The target was a PqqD family protein from Lysobacter daejeonensis, possibly a single domain of it, and the binder was a 121-residue nanobody. The site spanned several strands and an adjoining, largely hydrophobic helical surface. All structures and binding outcomes here were predicted by computation, not measured.

Target sequence: MASNAHLSPDVRMQVTGTESVLLDLRSERYFGLNAVGTRVWQLLTANPSLQAAHQAVLQEYEVGADQLAQDMLTLVAQLAEAGLLTLDA

Starting nanobody: EVQLVESGGGLVQPGGSLRLSCAASGRTSRIFLMGWFRQAPGKGRELVASIGRRGGSTYYPDSVEGRFTISRDNAKRMVYLQMNSLRAEDTAVYYCAAIRTRKGFFFEPYWGQGTQVTVSS

Residues are numbered sequentially along each chain, not by an antibody scheme, and belong to the binder unless identified as the target's. Each design was built on and compared with the template, the best sequence up to that point, which was initially the starting nanobody.

## Design 1

The mutations were Leu33 to Arg and Thr58 to Val. Leu33 in CDR1 had rested against target Thr16 and Glu19, while Thr58 in CDR2 grazed target Thr16. If tested, this pair was expected to come out behind the template. No reliable binding arrangement emerged. Arginine might have been too long and polar for leucine's place, despite the nearby acid.

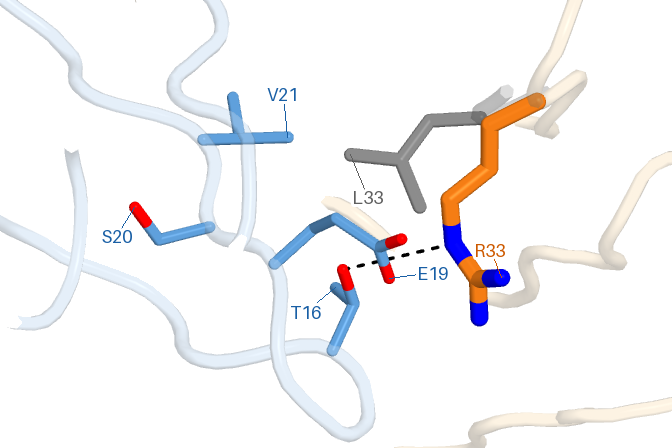
Leu33 to Arg beside target Thr16, Glu19, Ser20 and Val21, with the old side chain gray, the new one orange and target residues blue. Here and below, any dashes link polar atoms that lie close in one sampled model; the text follows the consensus of the predictions, so the two can differ.

## Design 2

In CDR3, Arg102 went to Ala and Glu108 to Leu. Arg102 had no lasting contact, while Glu108 formed a salt bridge with target Arg29 and touched target Phe31. Predicted binding was enhanced, and this became the template. Leu108 kept the Phe31 contact without the salt bridge, and Gly104 gained a backbone hydrogen bond to target Asn34. Leucine plausibly suited the aromatic neighbor better, though Ala102 may have contributed.

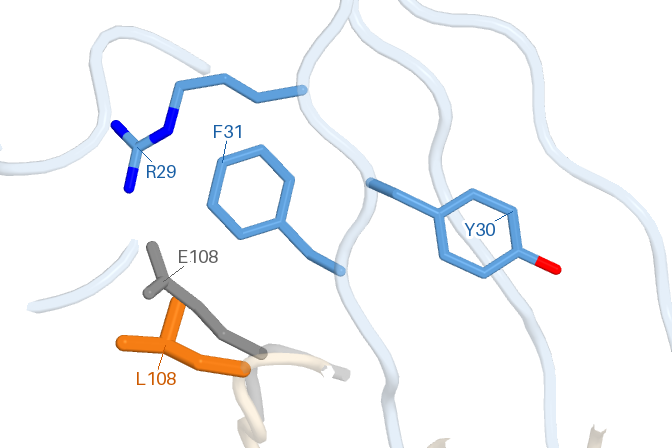
Glu108 to Leu with target Arg29, Tyr30 and Phe31.

## Design 3

This design combined Phe32 to His with Phe106 to Leu. Phe32 in CDR1 had touched target Glu19, and Phe106 in CDR3 sat among target Phe31, Leu33, Leu75, Gln78, Leu79 and Leu84. The prediction made the pair a heavy loser for binding, and the complex could not be modelled confidently. Leucine may have underfilled the hydrophobic pocket, but the mutations were not separated.

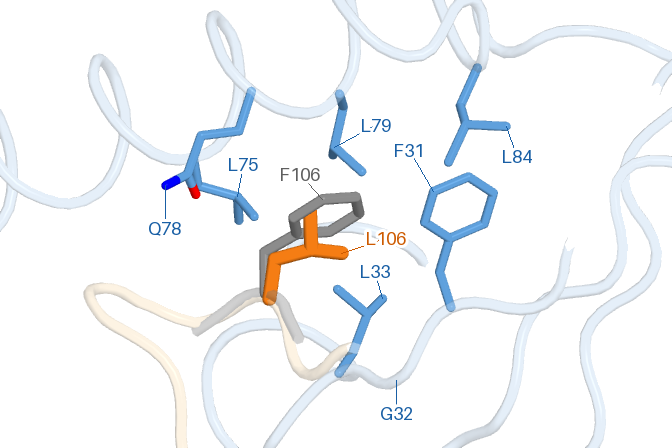
Phe106 to Leu among target Phe31, Leu33, Leu75, Gln78, Leu79 and Leu84.

## Design 4

Ser57 went to Thr and Phe106 to Tyr. Ser57 in CDR2 had lain against target Thr16, and Phe106 occupied the pocket between strand and helix. In this variant, predicted recognition was much poorer, with no dependable placement of the nanobody. Burying a hydroxyl among the target's leucines was a plausible cost, although Thr57 could have shared the blame.

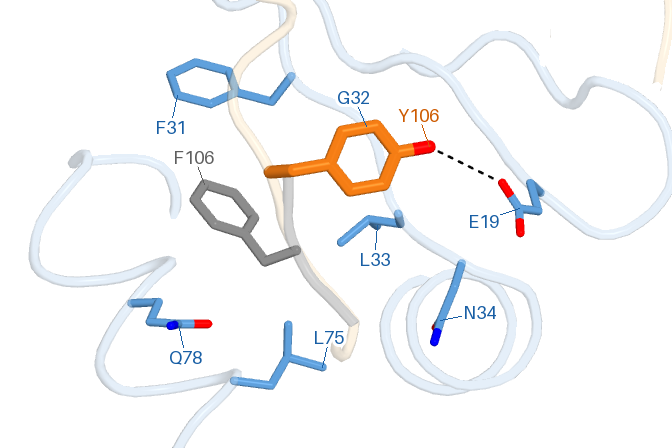
Phe106 to Tyr near target Phe31, Leu33, Leu75 and Gln78.

## Design 5

The mutations were Arg53 to Lys and Gly104 to Leu. Arg53 in CDR2 had formed a salt bridge with target Glu19, and the Gly104 backbone hydrogen-bonded to target Asn34. Bearing both, the binder was predicted to bind far less strongly, and its position was uncertain. Since lysine preserved the charge, a bulky leucine crowding the CDR3 turn seemed the likelier cause.

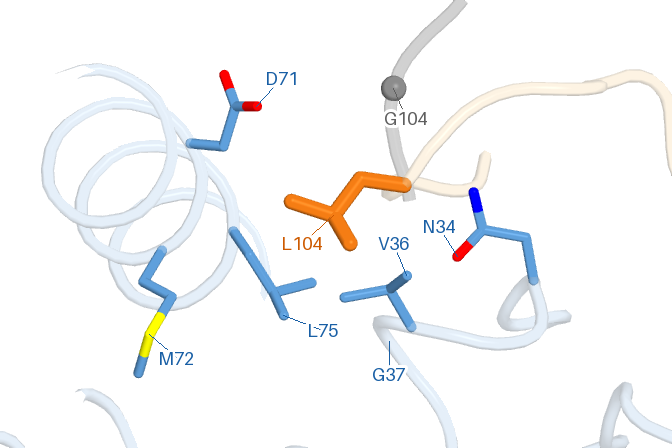
Gly104 to Leu near target Asn34, Val36, Asp71 and Leu75.

## Design 6

Gly35 went to Met and Ile99 to Asn. Gly35 in CDR1 had no regular partner, while Ile99 in CDR3 met target Val21, Tyr30 and Gly32. The design was expected to trail the template. Met35 reached target Val21, Ser50 settled against target Thr16, and Tyr59 hydrogen-bonded to target Gln14, but Asn99 only brushed the strands. Losing hydrophobic cover at position 99 probably outweighed those gains.

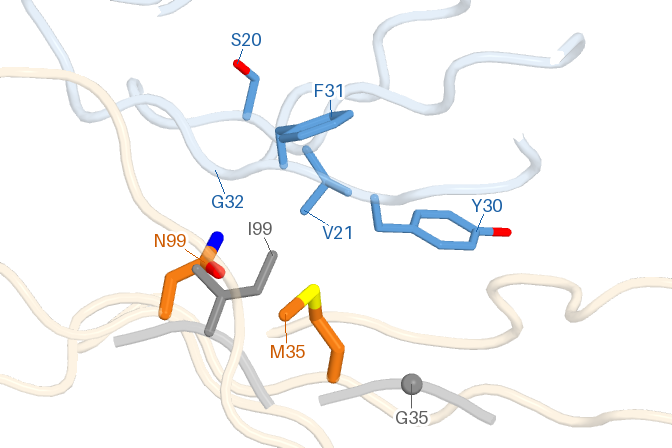
Ile99 to Asn and Gly35 to Met against target Ser20, Val21, Tyr30 and Gly32.

## Design 7

Here Thr58 to Asn and Phe107 to Leu were examined. Thr58 had no persistent contact in this template. Phe107 in CDR3 made a backbone-to-backbone hydrogen bond with target Gly32 and lay along target Gly32, Leu33 and Asn34. Predicted binding was greatly diminished. With no trustworthy complex, contacts could not explain the loss or assign it to either mutation.

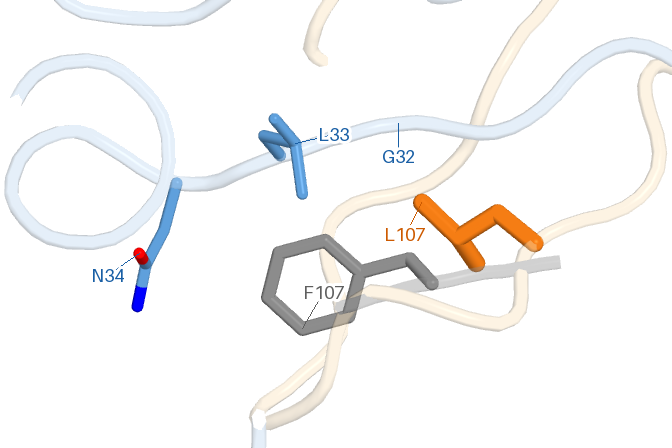
Phe107 to Leu beside target Gly32, Leu33 and Asn34.

## Design 8

Phe32 went to Lys and Phe107 to Asn, replacing the rings that touched target Glu19 and the target's Gly32 to Asn34 stretch, respectively. The pair was a big loser for computed binding and gave no convincing docked structure. Making both positions strongly polar may have removed too much nonpolar contact, even with a lysine available to pair with the acid.

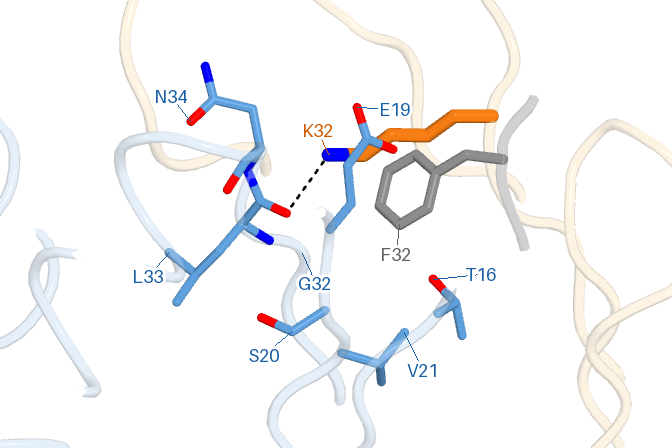
Phe32 to Lys near target Glu19, Ser20, Leu33 and Asn34.

## Design 9

This design paired Tyr59 to Leu with Phe107 to Met. Tyr59 in CDR2 had leaned on target Gln14, and Phe107 ran along target Gly32 to Asn34. Modelled recognition was poorer. Both replacements kept their predecessors' contacts, including the backbone bond to target Gly32, although Phe106 lost touch with target Leu33. So small a change did not clearly explain the decline.

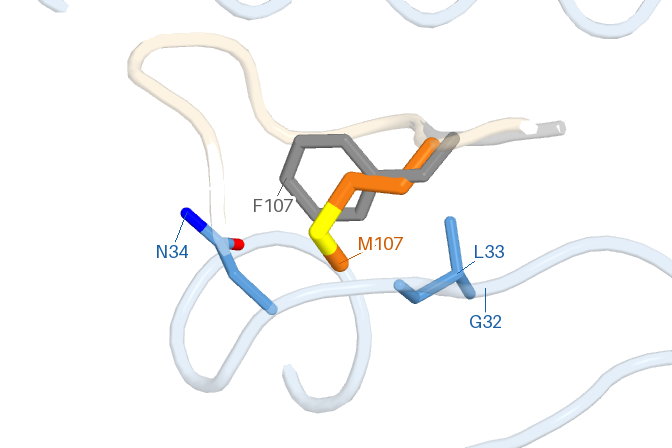
Phe107 to Met beside target Gly32, Leu33 and Asn34.

## Design 10

The mutations were Thr58 to Phe and Phe105 to Gly. Thr58 lacked a steady partner, whereas Phe105 in CDR3 bonded backbone to backbone with target Asn34 and nestled against target Val36, Gly37, Asp71 and Leu75. With these substitutions, predicted binding was much weaker, and no clear binding mode was found. Removing the ring probably emptied the space between the helices.

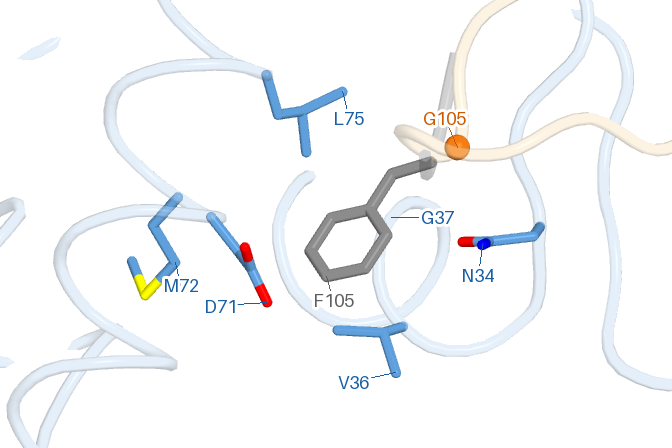
Phe105 to Gly among target Asn34, Val36, Gly37, Asp71 and Leu75.

## Design 11

Arg53 went to His and Ile99 to Tyr. Arg53 had supplied the salt bridge to target Glu19, and Ile99 covered target Val21, Tyr30 and Gly32. The design came out ahead in the prediction and became the template. His53 made no stable contact, Tyr99 met target Val21, Phe31 and Gly32, and Ser50 settled against target Thr16. The broad ring may have covered the strands better, given that glycine leaves room above the backbone, but its effect was not isolated.

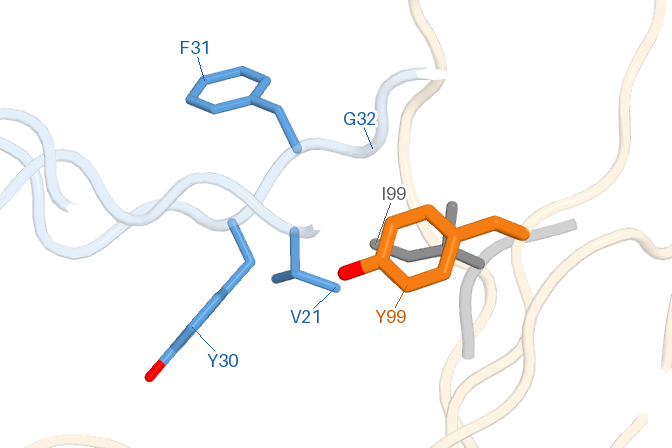
Ile99 to Tyr over target Val21, Tyr30, Phe31 and Gly32.

## Design 12

Here Phe32 to His and Phe107 to Leu were combined. In this template, Phe32 touched target Glu19, Leu33 and Asn34, while Phe107 touched target Asn34 and bonded to the target Gly32 backbone. Predicted binding was greatly enhanced, making this the new template.

His32 hydrogen-bonded to target Glu19, and Leu107 kept the backbone bond while fitting along target Gly32 to Asn34. The binder's Leu33 moved from target Thr16 to target Glu19 and Ser20, gaining a backbone hydrogen bond to that glutamate. Gly104 lost its bond to target Asn34, and Phe106 its contact with target Leu33. Both mutations had appeared in losing designs, so their value probably depended on each other, on the newer template, or on shedding their earlier partners.

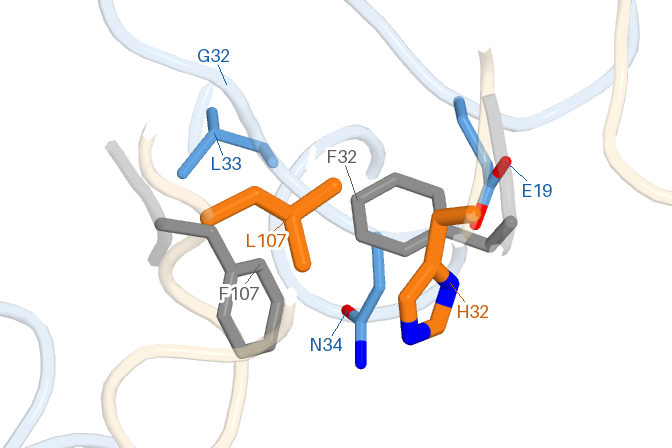
Phe107 to Leu and Phe32 to His with target Glu19, Gly32, Leu33 and Asn34.

## Design 13

Ser50 went to Lys and Phe105 to Gly. Ser50 in CDR2 had hydrogen-bonded to target Thr16, and Phe105 now also reached target Leu68 and Met72. The combination was a heavy predicted loser. Lys50 bonded to the target Thr16 backbone and formed a salt bridge with target Glu19, but the binder's Leu33 lost its bond to that glutamate and its contacts with target Ser20 and Val21. Gly105 retained only the backbone bond to target Asn34. The new charge pair and added contacts from Phe37, Leu47 and Tyr59 apparently could not offset these losses.

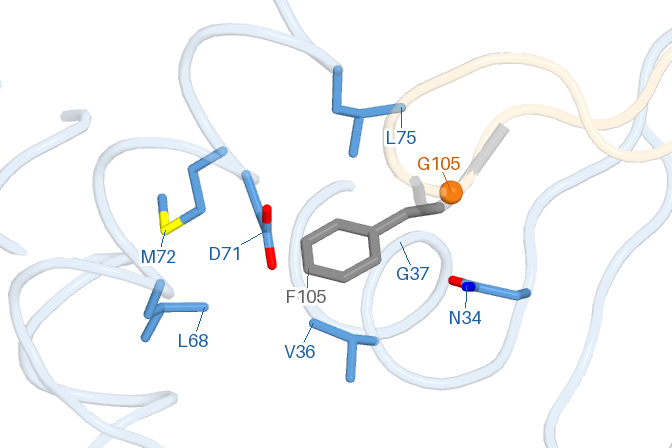
Phe105 to Gly among target Asn34, Val36, Leu68, Met72 and Leu75.

## Design 14

The mutations were Tyr59 to Arg and Tyr99 to Asp. Tyr59 had touched and hydrogen-bonded to target Gln14, and Tyr99 lay over target Val21, Phe31 and Gly32. Computed recognition was far poorer, and the interface was unresolved. A charged aspartate on that nonpolar patch was a likely liability, consistent with the Asn99 design, though Arg59 may also have hurt.

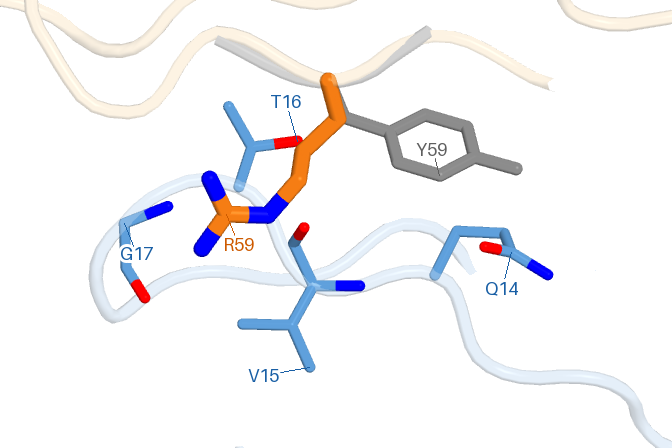
Tyr59 to Arg, laid onto the template's pose, near target Gln14, Val15, Thr16 and Gly17.

## Design 15

Leu33 went to Arg and Phe106 to Tyr. Leu33 had contacted target Glu19, Ser20 and Val21, while Phe106 sat against target Phe31, Leu75, Gln78 and Leu79. Carrying both, the binder was predicted to bind far more weakly, with no credible complex. Each mutation had lost before with another partner, suggesting that added polarity was unwelcome at one or both positions.

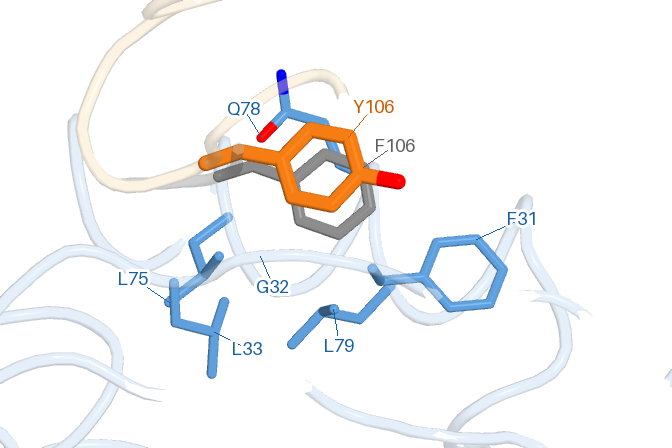
Phe106 to Tyr among target Phe31, Leu75, Gln78 and Leu79.

## Design 16

Gly104 went to Ser and Phe105 to Tyr. Gly104 had only skimmed target Asn34, and Phe105 filled the space between the helices. If tested, the design was expected to come out about level with the template, which was retained. Ser104 hydrogen-bonded to the target Asp71 backbone and touched target Thr74, and Lys103 reached target Gln78. Tyr105 kept phenylalanine's contacts except target Met72. Either both changes were tolerated or their effects cancelled.

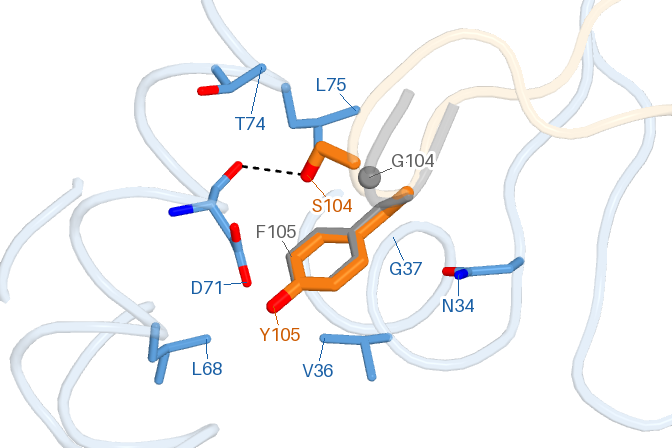
Phe105 to Tyr and Gly104 to Ser near target Asn34, Val36, Asp71, Thr74 and Leu75.

## What the target favored

Design 12 was the best overall, with a confidently modelled interface and far better predicted binding than the start. It carried His32, His53, Tyr99, Ala102, Leu107 and Leu108.

Final sequence: EVQLVESGGGLVQPGGSLRLSCAASGRTSRIHLMGWFRQAPGKGRELVASIGHRGGSTYYPDSVEGRFTISRDNAKRMVYLQMNSLRAEDTAVYYCAAYRTAKGFFLLPYWGQGTQVTVSS

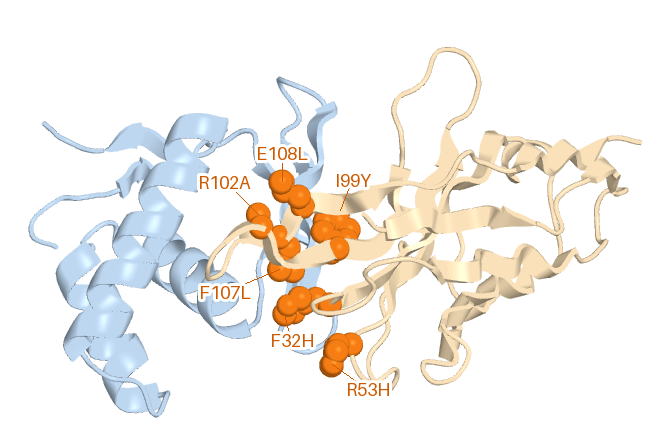
The final complex, with the target pale blue, the binder pale orange and side chains differing from the start as orange spheres.

Because mutations always came in pairs, preferences at single positions remained inferences. The predictions favored a hydrophobic CDR3 held by backbone bonds from position 105 to target Asn34 and from 107 to target Gly32. They favored an aromatic ring at 105 between the helices, phenylalanine at 106 in the neighboring pocket, tyrosine at 99 over the strands, and leucine at 108 against target Phe31. Leucine at 107 did well when accompanied by His32.

Around the edge, the favored arrangement had His32 and Leu33 engaging target Glu19, Ser50 bonding to target Thr16, and Tyr59 bonding to target Gln14. Phe37, Arg45, Pro109 and Trp111, none of them varied, surrounded target Tyr30.

The predictions argued against glycine at 105, leucine or tyrosine at 106, leucine at 104, small polar residues at 99 and arginine at 33, and suggested caution in changing Thr58. They favored close nonpolar fit and hydrogen bonds over salt bridges, which both disappeared in designs that improved.